How does a protein grip a surface where greasy and charged side chains lie side by side? The site on this target, a PAS fold-4 domain-containing protein, mixes leucines, which favor being buried, with arginines, which are costly to bury without a suitable partner. The binder is a nanobody. None of the designs here has been made or tested, so all structures and binding effects are predictions.

Target sequence: MSTAVWDLRTDQVSWQPEVYRLLGRDPRLGPLSLDQLLRADRPTLRRVVTSALLRGQAESGLVPIEQPGDEPRHLQVTGVPMLDQDGQVTALRMSLRQLA

Starting nanobody: QVQLVESGGGLVQPGGSLRLSCAASGFTISNKFMYWVRQAPGKGPEWLSHMLGPDGYTKYTDSVKGRFTISRDNAKNTLYLQMNSLKPDDTAVYYCVAFIFNGGLRIYWGQGTQVTVSS

Computed backbone of the complex, before any changes:
Amino acid sequence: MSTAVWDLRTDQVSWQPEVYRLLGRDPRLGPLSLDQLLRADRPTLRRVVTSALLRGQAESGLVPIEQPGDEPRHLQVTGVPMLDQDGQVTALRMSLRQLA
Amino acid sequence: QVQLVESGGGLVQPGGSLRLSCAASGFTISNKFMYWVRQAPGKGPEWLSHMLGPDGYTKYTDSVKGRFTISRDNAKNTLYLQMNSLKPDDTAVYYCVAFIFNGGLRIYWGQGTQVTVSS
Repeated sequence: MSTAVWDLRTDQVSWQPEVYRLLGRDPRLGPLSLDQLLRADRPTLRRVVTSALLRGQAESGLVPIEQPGDEPRHLQVTGVPMLDQDGQVTALRMSLRQLA
Repeated sequence: QVQLVESGGGLVQPGGSLRLSCAASGFTISNKFMYWVRQAPGKGPEWLSHMLGPDGYTKYTDSVKGRFTISRDNAKNTLYLQMNSLKPDDTAVYYCVAFIFNGGLRIYWGQGTQVTVSS
């Protein structure tokens, strides 16, 4: 299980190294910002993030991973918003797990 | 003071059209993440459409794609939702929502406007 965190107070984004591989992103580009994520053509990932933020609750979804010559595999994605005492979202934590 | 005020709801027959407005004050919508969300009785909020940032990038949920159109008028600081080919399943309270990033994310909701689609 790999973790990505968007810290909305500091605008820092932290991806564990495996996240780049799982999402097919060149690590030299750095992690996706929340703005980039919401614009990406990744409908399930966008839905999980948007729903988690709007509802203030954990949301999950399955994202297909394309692999050359192999049967497609799925990535289980869970987005968890972190809230302060005033109900403001201060961070989004995303857990990614490749399914066999 | 951030404020979002929806208007334009009402009673309409199936197949009809409505245009919702969301007048914003206390911030400028042209570079914000703006959403239309609806909530039917007994259900959780359903994201419908959004318009993001200065270039106005838009997306729609599948249930409204092709029938609803989000737009904005930056000079009037107003967001719109054109709703065509309305169905009884579209009956809900419709909310304008803004994501504003300032040392954290604040999510502002309007009071909502009722849309009722019935014969």

Residues are numbered sequentially along each chain, not by an antibody scheme. Each round alters the reference, meaning the best design so far, and is compared with it.

Does predicted binding rise after F99Y, L105V and R106H? No, it falls, and the starting design remains the reference. All three changes lie in CDR3. There, Phe99 rests against the target's Leu53 and Leu54, Leu105 touches its Leu8, Leu53 and Val89, and Arg106 grazes its Gln88. The variant has no reliable pose. Adding a hydroxyl and shortening a side chain could each disturb this nonpolar patch, but their effects cannot be separated.

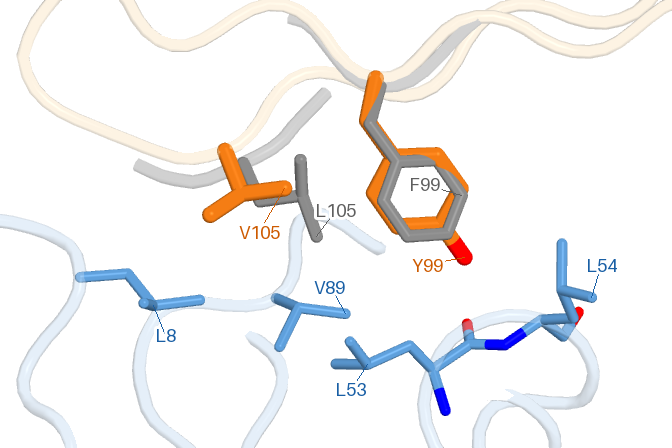
F99Y and L105V, overlaid on the reference pose near the target's Leu8, Leu53, Leu54 and Val89, with old side chains gray, new ones orange and target residues blue. These views use one predicted model apiece and draw its polar contacts as dashes; the text counts only contacts that most of the models share.

Is Y57F expected to enhance or reduce affinity? It is expected to enhance it, and the variant becomes the reference. In CDR2, Tyr57 only brushes the target's Arg39, whereas Phe57 packs against it. Losing the hydroxyl may let the ring settle more closely along the arginine. The binder's Gly103 backbone and Arg106 also gain hydrogen bonds to the target's Gln88, so the benefit may not be purely local.

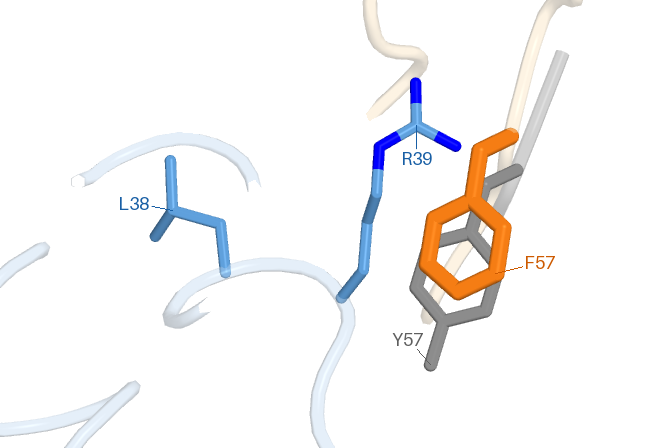
Y57F beside the target's Leu38 and Arg39.

Do L52K, G103N and L105V reduce predicted affinity? Yes, it seems to drop sharply, and the changes are discarded. Leu52 in CDR2 lies against the target's Leu38, so lysine would bring a positive charge to a nonpolar contact next to the target's Arg39. In CDR3, Gly103 hydrogen-bonds to the target's Gln88 through its backbone, and valine would shorten the well-packed Leu105. With no dependable pose, any of the three could be responsible.

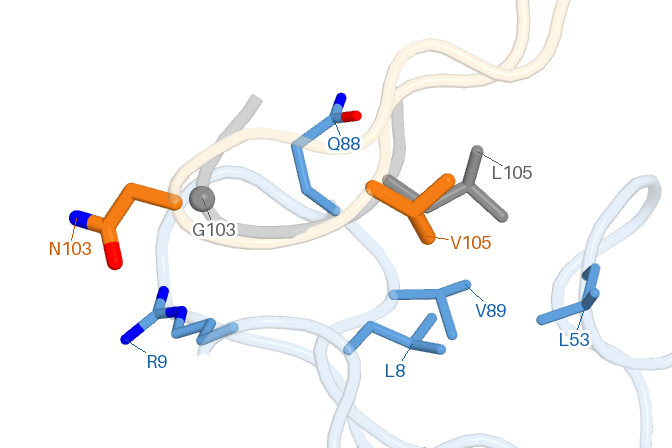
L105V and G103N near the target's Leu8, Arg9, Leu53, Gln88 and Val89.

Is the combination Y35N, D55E and I107W neutral for binding? No, it is predicted to be highly detrimental. In the reference, the binder's Tyr35 (CDR1) meets the target's Thr50, Asp55 (CDR2) forms a salt bridge with its Arg39, and Ile107 (CDR3) leans on its Leu53. The changes remove a ring, lengthen an acid and add considerable bulk, respectively. Each could spoil a fit, but the variant's placement is too uncertain to say which does.

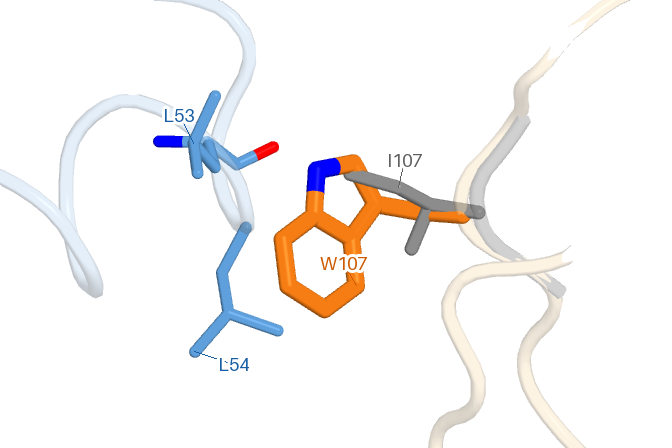
I107W, overlaid on the reference pose beside the target's Leu53 and Leu54.

Does modelled binding rise after F101E? No, it falls steeply. Phe101 in CDR3 packs against the target's Leu8 and Leu34, while the glutamate variant finds no convincing pose. Leucines cannot compensate a carboxylate for the water it sheds, and the loss of the ring's broad nonpolar surface probably matters too.

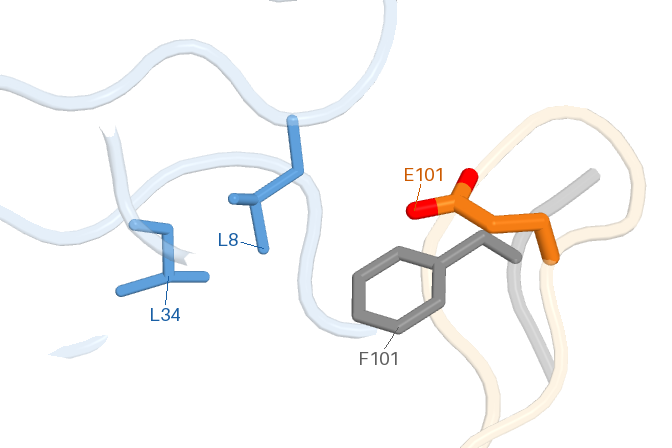
F101E near the target's Leu8 and Leu34.

Are L52M, F57W and L105I together expected to enhance or reduce affinity? They are expected to reduce it. The original residues contact the target's Leu38, its Arg39 and its Leu8–Leu53–Val89 cluster, respectively, and the new contacts cannot be modelled with confidence. All three replacements remain hydrophobic, which suggests that shape matters at one or more of these positions. Even isoleucine, an isomer of leucine, branches closer to the backbone and fills space differently.

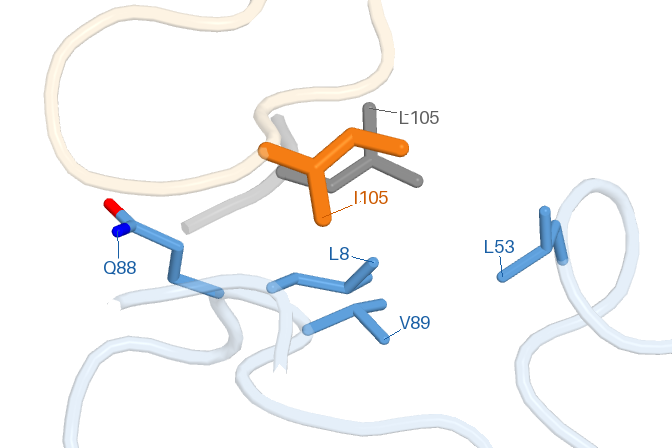
L105I, overlaid on the reference pose among the target's Leu8, Leu53, Gln88 and Val89.

Does F101V reduce the binder's predicted affinity? Yes, it seems to decrease greatly, and no reliable pose emerges. Valine is nonpolar, but it may be too short to reach the target's Leu8 and Leu34 as Phe101 does. Taken with the glutamate result, this suggests that the position needs the ring's size or shape, and that avoiding charge is not enough.

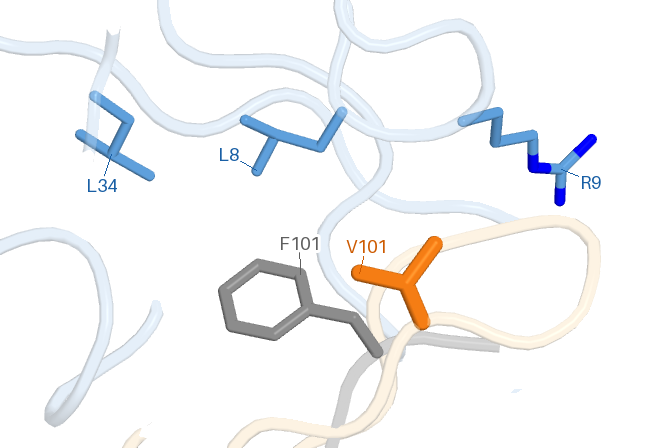
F101V near the target's Leu8, Arg9 and Leu34.

Is D55G a neutral change as far as binding goes? No, the prediction is a large loss. The binder's Asp55 pairs with the target's Arg39, and glycine has no side chain to keep that salt bridge. It may also loosen CDR2. The variant cannot be placed with confidence, but the lost charge pair is the simplest explanation.

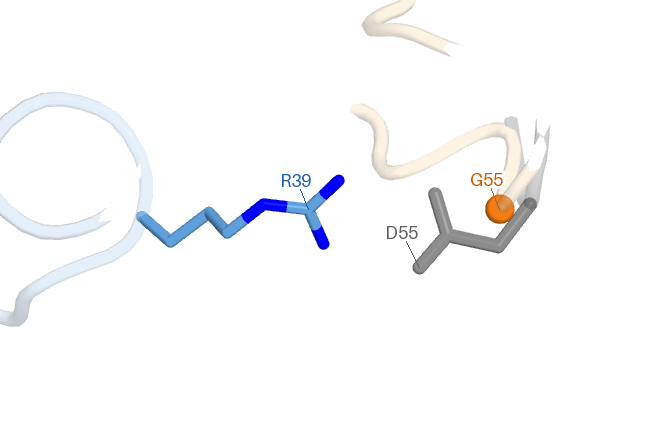
D55G, overlaid on the reference pose beside the target's Arg39.

Does computed binding rise after F57E, F99I and G103Q? No, it falls a long way. Phe57 gives up the ring that lies on the target's Arg39, Phe99 gives up the one against its Leu53 and Leu54, and Gly103 acquires a side chain near its Gln88. Glutamate could in principle pair with the arginine, but no trustworthy pose shows this, and the individual effects remain unknown.

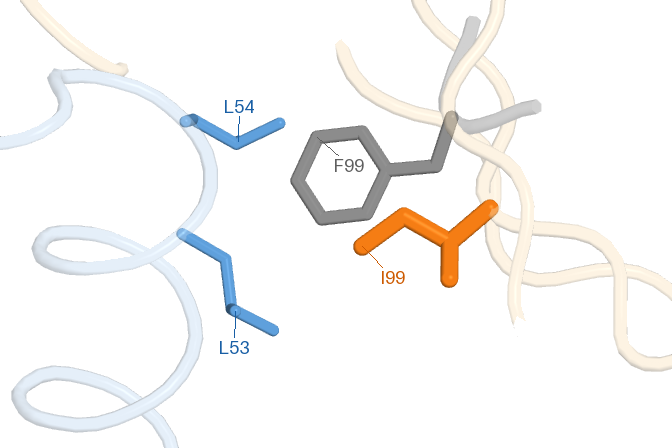
F99I beside the target's Leu53 and Leu54.

Is F33W expected to enhance or reduce affinity? It is expected to enhance it greatly, and this variant becomes the reference, keeping Y57F. In CDR1, Phe33 packs only against the target's Leu38, while Trp33 spans its Leu34, Asp35 and Leu38. The larger ring probably covers this stretch of helix more fully. The surroundings adjust as well: the binder's Trp47 and His50 gain contact with the target's Arg46, while Phe101 loses contact with the target's Leu34.

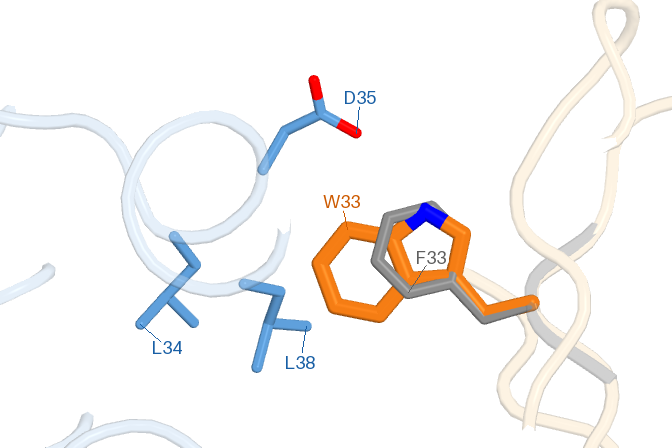
F33W against the target's Leu34, Asp35 and Leu38.

Do N31D, K59Q and R106N reduce predicted affinity? No, it seems to increase, and all three enter the reference. Lys59 in CDR2 sits against the target's Arg46, positive beside positive, whereas Gln59 keeps the contact without the repulsion. Asn106 still packs against the target's Gln88 but lacks the hydrogen bond from Arg106 to the backbone of the target's Asp86. Position 31 in CDR1 makes no lasting contact before or after.

Elsewhere, the binder's Leu52 gains a backbone hydrogen bond to the target's Arg39, and Trp47 loses its contact with the target's Arg46. Relief of repulsion is a plausible reason for the gain, although no change is tested alone.

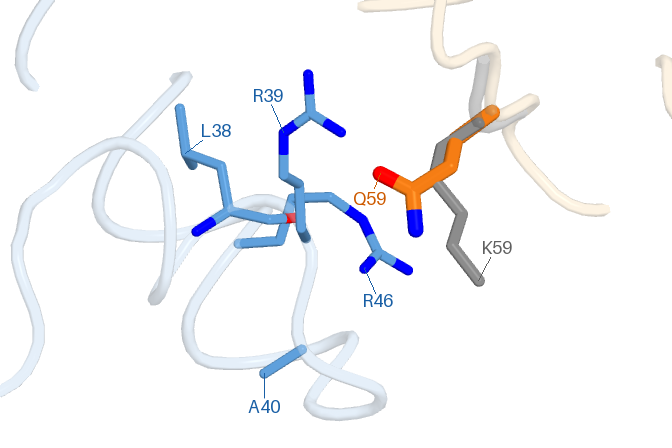
K59Q near the target's Leu38, Arg39, Ala40 and Arg46.

Is the set W33Y, L52Y and F101V neutral for binding? No, it is predicted to be very damaging, and it leaves no credible pose. Tyrosine shrinks the ring that Trp33 lays across the target's Leu34, Asp35 and Leu38, while a tyrosine replacing Leu52 could crowd the target's Leu38. Phe101 now only skims the target's Leu8, so the earlier cost of F101V need not carry over in full.

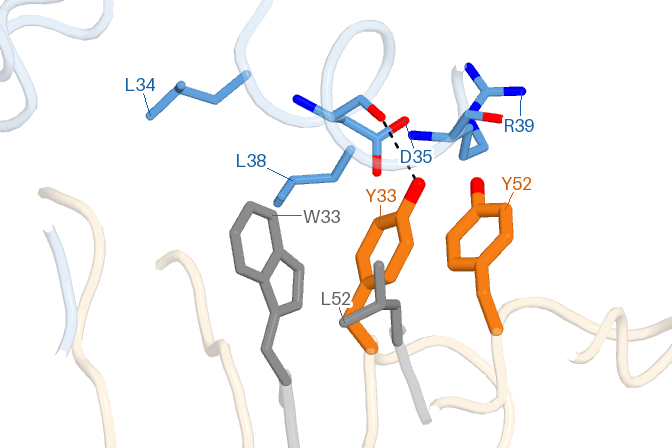
W33Y and L52Y near the target's Leu34, Asp35, Leu38 and Arg39.

Does predicted binding rise after Q59K, G103D and I107L? No, it falls heavily. Lysine restores a positive charge beside the target's Arg46, aspartate adds a charge where Gly103 lightly touches its Leu8, Arg9 and Gln88, and leucine reshapes the contact of Ile107 with its Leu53. Renewed repulsion fits the result, but three changes and an unresolved pose cannot establish it.

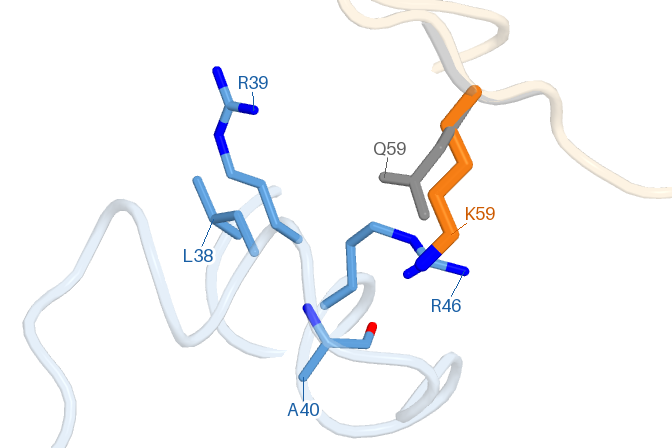
Q59K, overlaid on the reference pose near the target's Leu38, Arg39, Ala40 and Arg46.

Are L52H, G104I and N106S expected to enhance or reduce affinity? They are expected to reduce it substantially. Gly104 in CDR3 forms a backbone-to-backbone hydrogen bond with the target's Leu8, a close approach that bulky isoleucine might obstruct. Histidine makes the contact with the target's Leu38 more polar, and serine offers less surface to its Gln88. No firm pose is available to distinguish these possibilities.

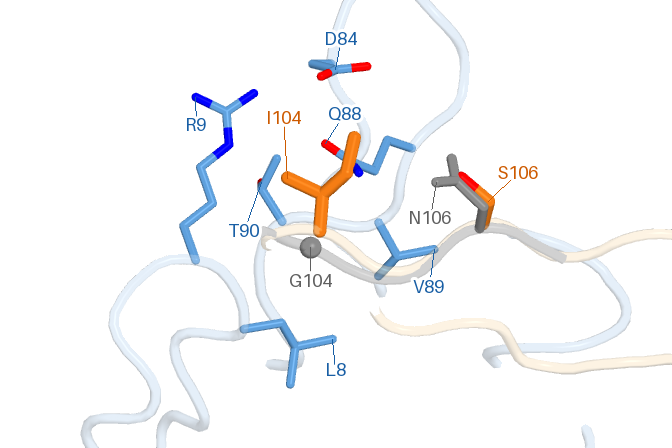
G104I and N106S near the target's Leu8, Arg9, Asp84, Gln88, Val89 and Thr90.

Does N106I reduce the binder's predicted affinity? Yes, it seems to decrease, so Asn106 stays. Isoleucine packs against the target's Gln88 as asparagine does, but the binder's Asn102 loses its backbone hydrogen bond to that residue. The branched, nonpolar side chain may shift the CDR3 loop enough to weaken this polar contact.

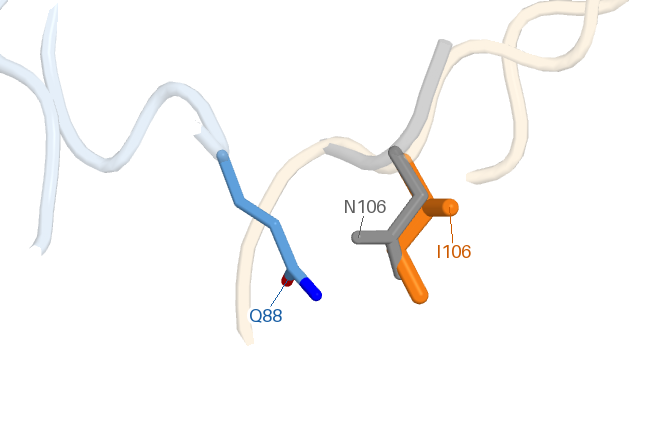
N106I beside the target's Gln88.

Is W33F a neutral change as far as binding goes? No, it is predicted to be strongly detrimental. Phe33 still meets the target's Asp35 and Leu38 but no longer reaches its Leu34. The binder's His50 also loses contact with the target's Arg46, and Gly104 loses its backbone bond to the target's Leu8. This reversal mirrors the gain from F33W and suggests that tryptophan helps seat the whole interface.

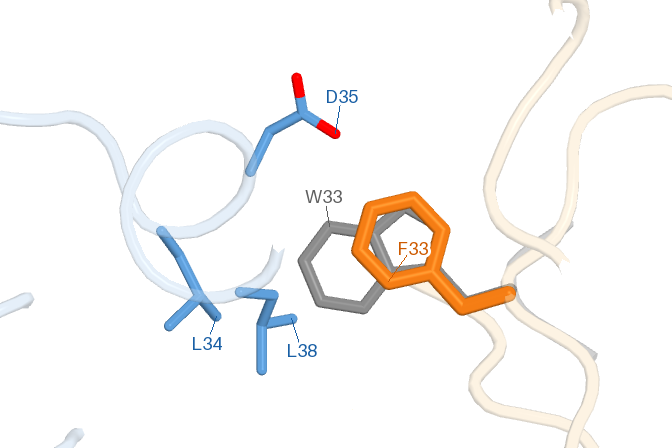
W33F against the target's Leu34, Asp35 and Leu38.

Does modelled binding rise after G103L? No, it stays about flat, and the reference keeps glycine. Gly103 has only glancing contact with the target's Leu8, Arg9 and Gln88. Leu103 makes a backbone hydrogen bond to that Gln88 but adds no notable packing. The position apparently has room for a side chain, though leucine finds little to grip.

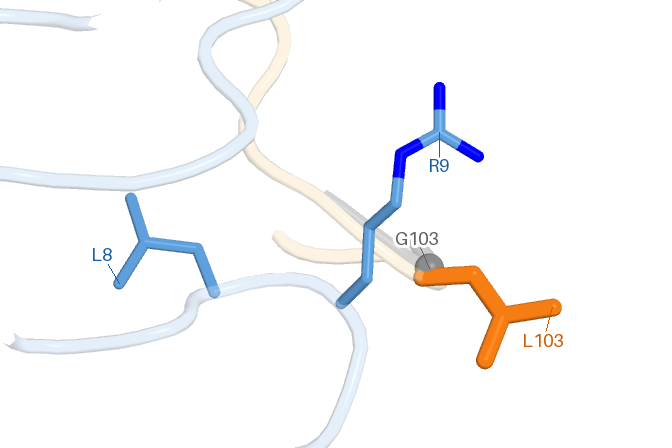
G103L near the target's Leu8 and Arg9.

The best design overall carries N31D, F33W, Y57F, K59Q and R106N. It has a confidently modelled interface and is predicted to bind far better than the starting nanobody.

Final nanobody: QVQLVESGGGLVQPGGSLRLSCAASGFTISDKWMYWVRQAPGKGPEWLSHMLGPDGFTQYTDSVKGRFTISRDNAKNTLYLQMNSLKPDDTAVYYCVAFIFNGGLNIYWGQGTQVTVSS

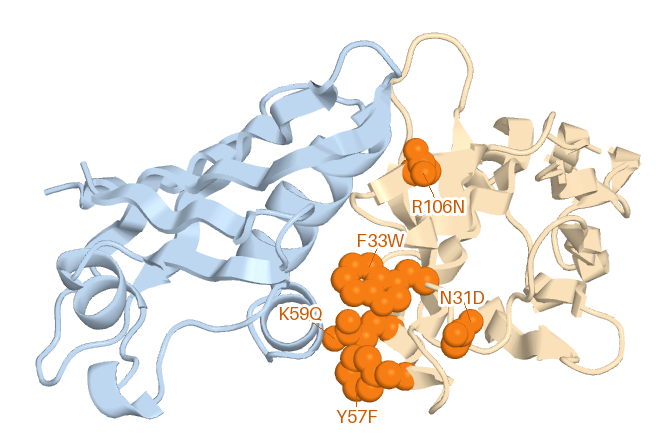
The final complex, with the target pale blue, the binder pale orange and the side chains that differ from the start shown as orange spheres.

What does this target want from a binder? The predictions most clearly favor tryptophan at binder position 33, broad enough to cover the target's Leu34, Asp35 and Leu38. Around the target's Arg39, they favor an aspartate at 55 for the salt bridge and phenylalanine over tyrosine at 57. They also favor keeping Phe101, where single changes to a small or a charged residue are costly, although its direct contact fades once Trp33 is present.

In the favored model, the binder's Val37, Val97, Phe99, Leu105, Ile107 and Trp109 cover the target's Leu53 and Leu54, while Leu52 meets its Leu38 and Tyr35 its Thr50. Backbone hydrogen bonds join the binder's Gly104 and Leu105 to the target's Leu8 and Val89. None of these binder residues is varied alone, so their individual requirements are less certain.

Among the polar contacts, the predictions favor asparagine over isoleucine at 106 and, more tentatively, neutral glutamine at 59, while 103 accepts glycine or leucine. They argue against shrinking the rings at 33 and 101, removing the acid at 55 and, probably, placing a positive charge beside the target's Arg46.